# Antibody substitutions against UPF0235 protein C4K48_09130

Target, from a Thorarchaeota archaeon (residues unprefixed): MEAVDILIDMSEKSIWENERGTFIKVIVRPNSRSKEFVSEMTPEAVHLNLTGPAREGKANTELVKRMAKTLGVTTGTITMVAGHRSREKTLLVTDITREVVIQKLSEAI

Starting Fv (heavy chain H:, light chain L:, each numbered sequentially): VH: QVQLQESGPGLVKPSETLSLTCSVSGGSIQYKEWTWIRQPPGKGLEWVGYITSEGDTNYNPSLKSRITISVAPSKNHFSLELTSMTAADTAVYYCARFTMERGDMVHYWGQGTLVTVSS VL: DIVMTQSPVSLPVTPGEPASISCNSSQSLVDRDGLNRLDWYLQKPGQSPKLMIYLASHRAFGVPDRFSGSGSGTDFTLKISRVEAEDVGVYYCMQDYSDTITFGPGTRVDIK

The predicted pose of the binder on its target:
């Protein structure tokens, strides 16, 4: 089993595609000193490091900006559809497939 | 599949404290937001408050001075305490989780537990 | 606090006919991403509420396509194109725009 196939299996609950686009479930760590944006991909979520605080929406703005850069899309294609108050959040990304999202996130680890 | 189950007393005396626990199964309580909602018999839904797994809370302003919501990650539970109970607090109490899974919005609700305030 | 209102309070319906329920909020529910943070629930007798419509216009999983939601800002509508007997219950709108979640007072849908 190749590494990409393992990541696809492991992302069954965290990354999902339908006619609206690709949904990514993420768990963010605010106030992180780590420079690595993507720290881990698990079956339940993609774990991310953010430098800003969880409050005031600044972490949410940082999340969208860094995710857009990682995926090679514009910030306008990314919408936070759930979880704006919690560490577990759901993003919708348009104009990108599930397979490409998995590839780009795995390369960013 | 995530399931929520309320537990606690069905009868509380006036002026005493209600204590309810929501047990979460089929998933981890961590990194999430957890909600209490109540419904007086024959009336509408009223939000009581939420807690994040990190302990950040927000409460219904009309109840705020009487509410404590807490989380026990090691037991996969979250709890509601409501002090100084009166007849107006008689209601079905629900615990709930609002989330998105597989691109669909999914709301998990417990079955609800009736709490009656009676002397 | 964002005050939610609904009309009508009670809606007697005839099976096969359309039905429409209104919800109004005291302030705009449009978030910074342009999403209308308004959900619709159905509570059937003796049951917990069930999500029907989220973000004003998206049907929840398993909800029949005879249900639709529309509206923006402060004015929202739930429509049932052809009412069925199983659609009986109380419909609530809910805002998740602010940190203090509020529900509408409910609209009771009953068969005539």

All structures and effects described here are model predictions, untested by experiment.

## Step 1: R to L at L:32, L to M at L:35

In CDR-L1, L:R32 grazes G57 and T61, while L:L35 packs against T79 and V81. Replacing both is predicted to destabilize the complex, so the starting design remains the baseline. L:L32 meets G57, but L:M35 keeps only T79, and L:D33 leaves T79. Branched leucine may fit position L:35 better.

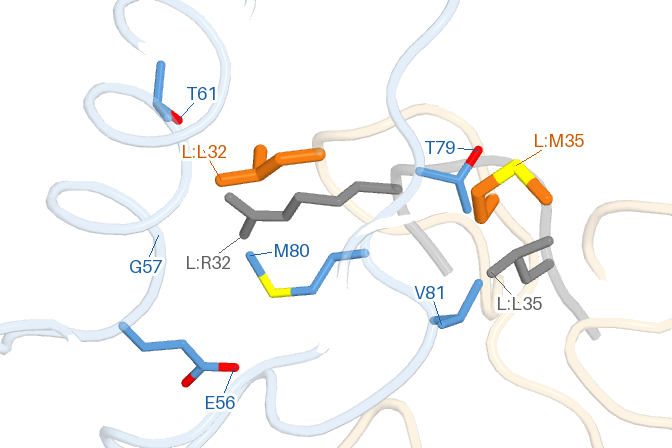
L:32 and L:35 near T61, T79 and V81, with old side chains gray, new ones orange and target residues blue. Here and below, any dashes link polar atoms that lie close in one sampled model; the text goes by what most predictions agree on, which may be fewer bonds.

## Step 2: R to S at L:37, S to G at L:98, D to M at L:99

L:R37 hydrogen-bonds to the backbone of M80 and V81, and both CDR-L3 residues brush R85. The calculation strongly disfavors these substitutions, which are dropped. No reliable binding mode emerges, perhaps because serine cannot reach that backbone.

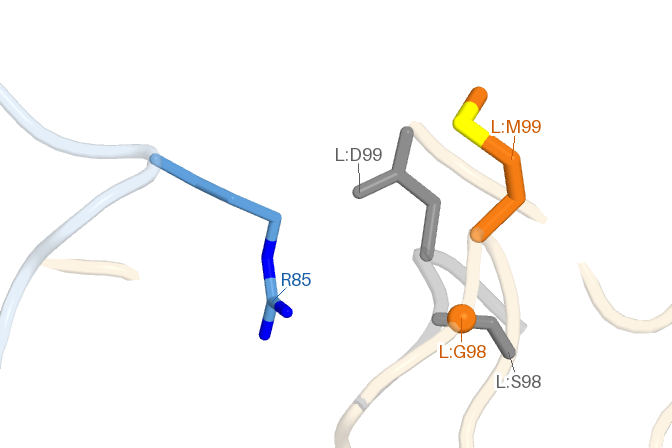
L:G98 and L:M99 near R85, overlaid on the baseline pose.

## Step 3: Y to M at H:31, Y to N at H:50, E to R at H:54

H:Y31 packs against I27 and R87 and forms a backbone hydrogen bond with E88. H:Y50 packs against and hydrogen-bonds to R85, while H:E54 rests on R87. A large predicted loss leaves the baseline unchanged. The pose is uncertain; losing aromatic surface and introducing positive charge near R87 could both contribute.

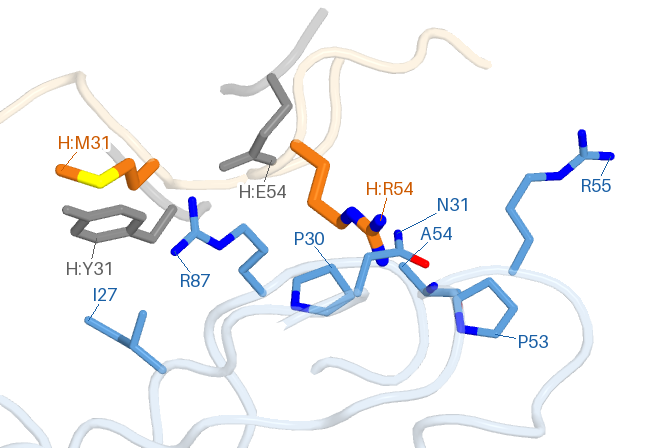
H:M31 and H:R54 near I27, R55 and R87, overlaid on the baseline pose.

## Step 4: E to Q at H:101, R to P at H:102, S to Y at L:98

In CDR-H3, H:E101 skims K25 and H:R102 lies against W16; L:S98 grazes R85. The combination is predicted to be very harmful and is discarded. No dependable pose is available to explain this, although proline may distort the loop.

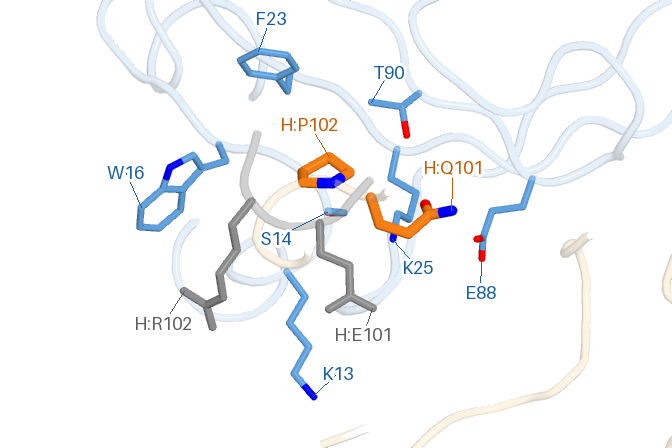
H:Q101 and H:P102 near W16 and K25, overlaid on the baseline pose.

## Step 5: R to M at H:102, D to N at L:31

H:R102 packs against W16, whereas L:D31 has no persistent target contact. The calculation favors the pair, which becomes the baseline. H:M102 still meets W16, and L:N31 stays off the target. Methionine plausibly covers the indole without bringing positive charge near K13, though neither substitution is tested alone.

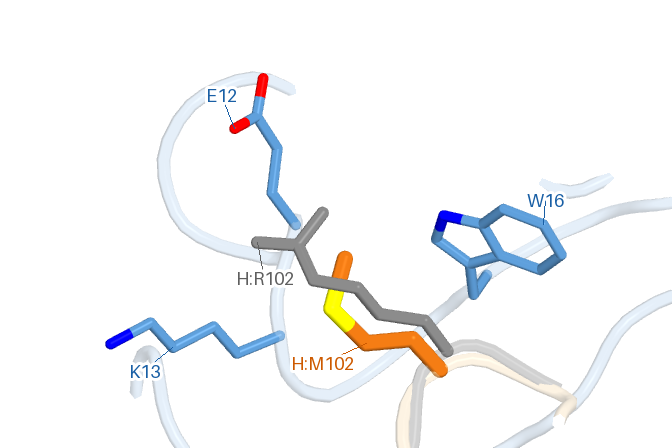
H:M102 near E12, K13 and W16.

## Step 6: V to I at H:106, R to E at L:32, D to W at L:33

H:V106 makes no lasting contact, L:R32 now hydrogen-bonds to T61, and L:D33 only skims T79 and M80. These substitutions are predicted to stabilize the complex and are carried forward. L:W33 packs against V64, T79 and M80, while H:I106 and L:E32 lack steady contacts. L:D99 replaces L:D96 in pairing with R85. Burying a largely nonpolar patch under tryptophan is a likely, but not isolated, contribution.

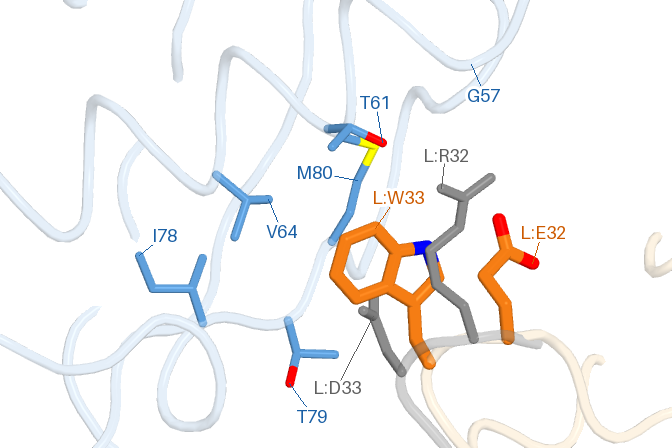
L:E32 and L:W33 near T61, V64, T79 and M80.

## Step 7: Y to T at H:31, R to L at H:97, M to L at H:105

H:Y31 contacts I27, R87 and E88, H:R97 forms a salt bridge with E88, and H:M105 brushes V81. The result is a large predicted loss, and the baseline stands. H:T31 contacts I27 and E88 but not R87, and neither leucine engages the target. Removing the E88 salt bridge probably matters, and one between H:E101 and K25 also disappears.

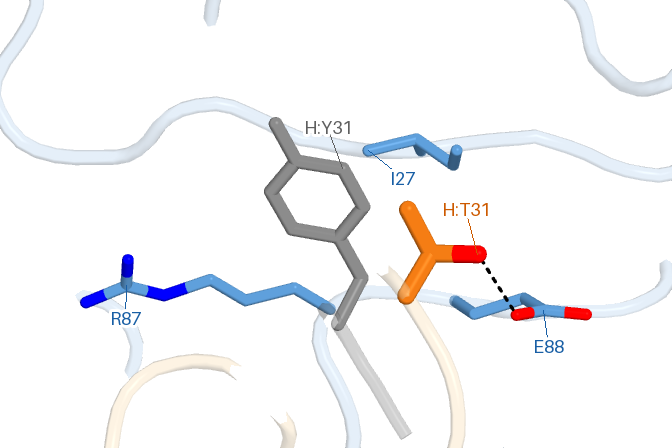
H:T31 near I27, R87 and E88.

## Step 8: Y to S at H:31, M to S at H:102, G to P at H:103

H:Y31 lies against I27 and R87, and H:M102 against W16. Backbone hydrogen bonds link H:M102 to W16 and H:G103 to R20. Predicted to be strongly destabilizing, the set is rejected. The model cannot place the antibody reliably; serines offer little packing surface, and proline may strain CDR-H3.

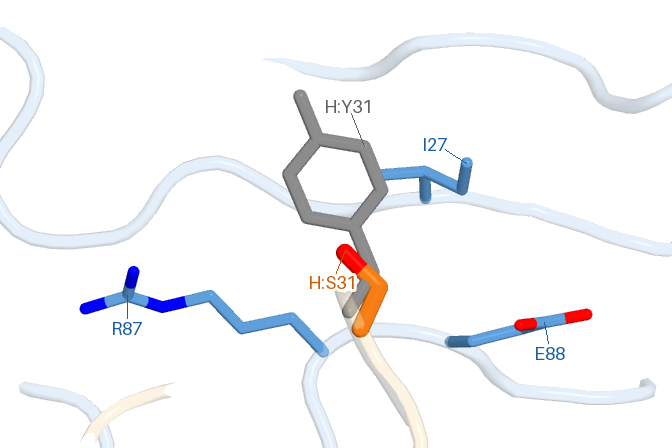
H:S31 near I27, R87 and E88, overlaid on the baseline pose.

## Step 9: M to L at H:102, G to D at H:103

These CDR-H3 residues hold W16 and R20, respectively. The calculation heavily disfavors the pair, and the baseline is kept. H:L102 moves onto K13, H:D103 only grazes W16 and N18, and the pose shifts, breaking the salt bridges from H:R97 to E88 and L:D99 to R85. The loop may need glycine's flexibility.

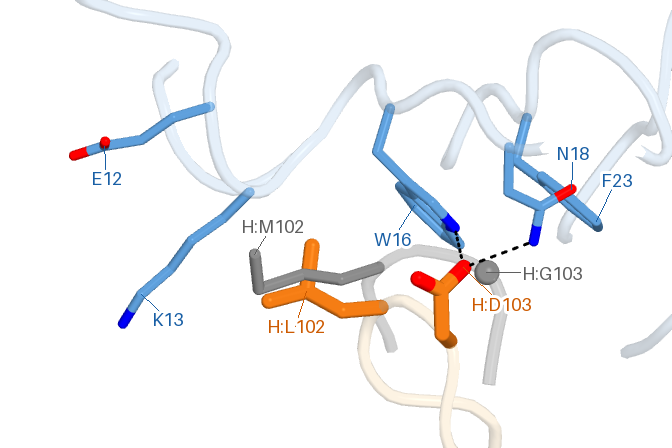
H:L102 and H:D103 near K13, W16 and N18.

## Step 10: Y to G at H:50, D to E at H:56, R to H at L:37

H:Y50 engages R85, H:D56 rests against R55, and L:R37 hydrogen-bonds to the V81 backbone. The substitutions are predicted to be harmful and are not retained. H:G50 loses contact, while H:E56 and L:H37 merely skim R55 and H84, respectively. Each trades away an interaction, so the cost may be shared.

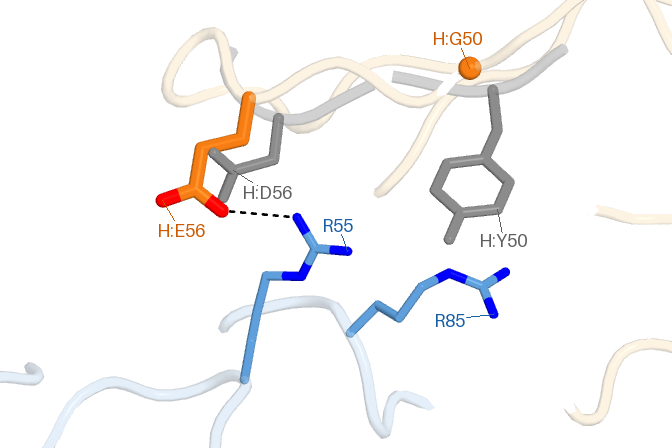
H:G50 and H:E56 near R55 and R85.

## Step 11: Y to D at H:31, E to V at H:54, G to Q at H:103

H:Y31 and H:E54 both pack against R87, and the H:G103 backbone bonds to R20. A large predicted loss rules this variant out. No credible pose results, but aspartate could repel E88, and glutamine could restrict CDR-H3.

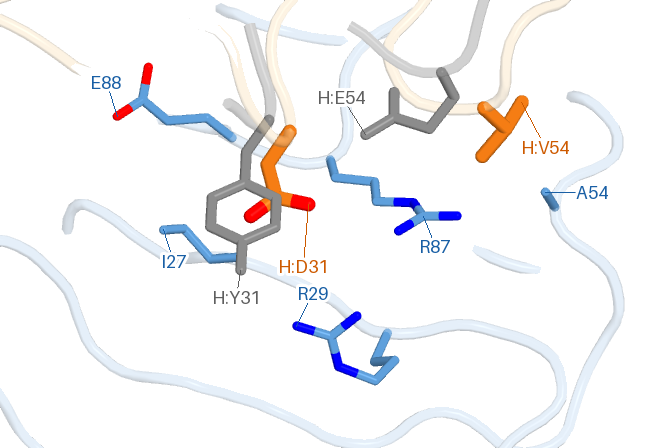
H:D31 and H:V54 near I27, R87 and E88, overlaid on the baseline pose.

## Step 12: M to F at H:100, M to E at H:102, E to R at L:32

H:M100 packs against F23, V81 and T90, with a backbone hydrogen bond to K25. H:M102 covers W16, and L:E32 has no steady partner. The calculation disfavors the variant, so the baseline holds. H:F100 adds A82 but loses the K25 bond, H:E102 only brushes K13 and W16, and L:R32 regains T61. Weaker CDR-H3 anchoring may outweigh the added contacts.

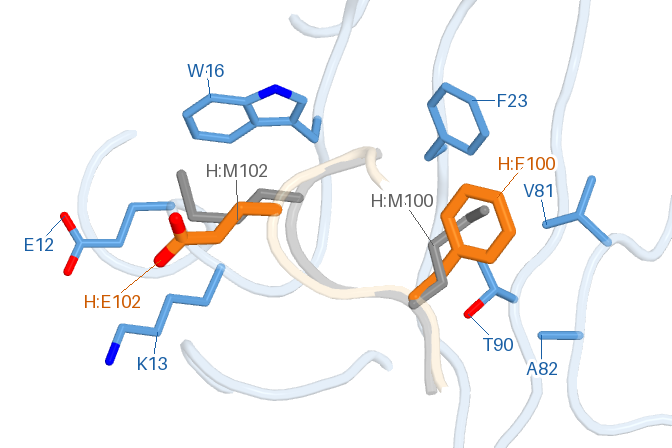
H:F100 and H:E102 near W16, F23, V81 and A82.

## Step 13: E to D at H:33, M to Y at H:100

H:E33 forms a salt bridge with R85, while H:M100 sits among F23, V81 and T90. The pair is predicted to destabilize the complex greatly and is dropped. The shorter H:D33 bonds to S86 instead. H:Y100 adds W16 and A82 but, like phenylalanine, loses the K25 bond. Extra packing apparently cannot replace these polar interactions.

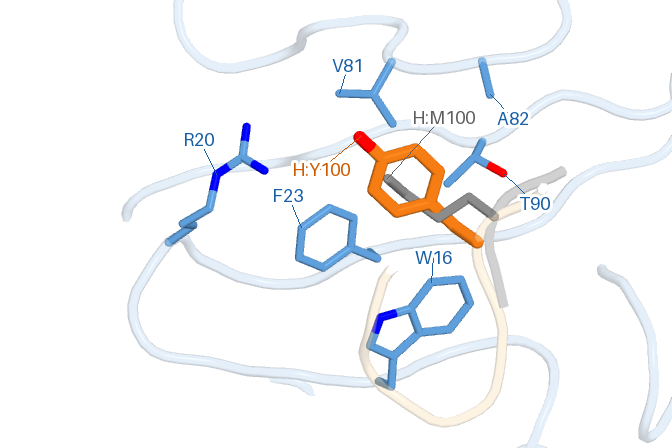
H:Y100 near W16, F23, V81, A82 and T90.

## Step 14: T to I at H:99, M to F at H:102

H:T99 grazes K25 and E88, and H:M102 packs against W16. This is a predicted loss, leaving the baseline in place. H:I99 has no steady contact, and H:M100 leaves F23. H:F102 keeps the W16 backbone bond but packs against K13, as leucine does, suggesting that hydrophobicity alone is insufficient here.

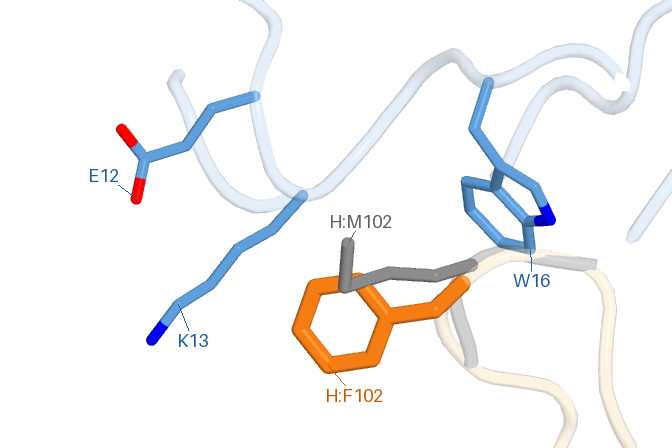
H:F102 near E12, K13 and W16.

## Step 15: Y to W at H:50, M to Q at H:100

H:Y50 packs against and hydrogen-bonds to R85; H:M100 contacts F23, K25, V81 and T90. The pair is predicted to be harmful and is not adopted. H:W50 keeps the packing without the hydrogen bond, and H:Q100 only skims A82. H:R97 also loses E88, and H:M102 its W16 packing. Glutamine is probably too polar for this site.

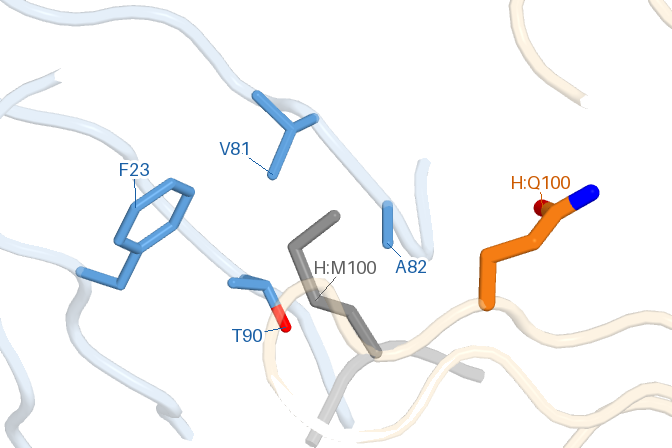
H:Q100 near F23, V81, A82 and T90.

## Final design

The best design comes from step 6, combining H:M102, H:I106, L:N31, L:E32 and L:W33. The calculation strongly favors it over the start, and its modelled interface is confident.

Final sequence: VH: QVQLQESGPGLVKPSETLSLTCSVSGGSIQYKEWTWIRQPPGKGLEWVGYITSEGDTNYNPSLKSRITISVAPSKNHFSLELTSMTAADTAVYYCARFTMEMGDMIHYWGQGTLVTVSS VL: DIVMTQSPVSLPVTPGEPASISCNSSQSLVNEWGLNRLDWYLQKPGQSPKLMIYLASHRAFGVPDRFSGSGSGTDFTLKISRVEAEDVGVYYCMQDYSDTITFGPGTRVDIK

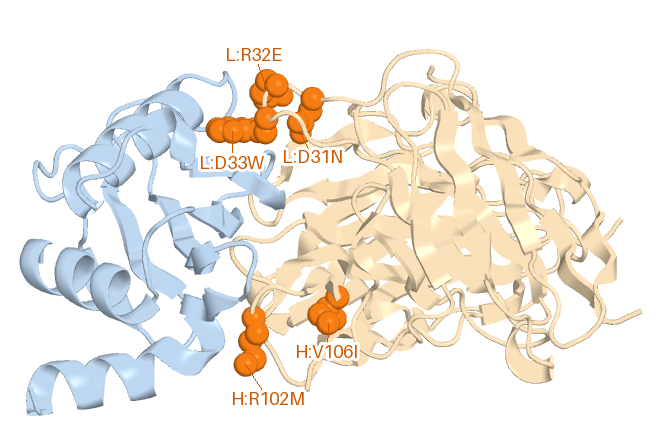
The final complex, with target pale blue, binder pale orange and substituted side chains as orange spheres.

## What the predictions favor

Because substitutions come in groups, individual preferences are inferences. The predictions favor flexible methionines at H:100, against F23, V81 and T90, and at H:102, against W16, followed by glycine at H:103. The light chain covers V64 and T79 to V81 with L:W33 and L:L35, while the long L:R37 reaches the target backbone.

Charged target residues call for complementary partners: H:K32 and H:R97 for E88, H:E33 and L:D99 for R85, and H:E101 for K25. Tyrosines at H:31 and H:50 pack against R87 and R85, respectively.

The calculation argues against replacing those tyrosines, putting aromatic or polar residues in place of the methionines, constraining CDR-H3, or shortening salt-bridge partners.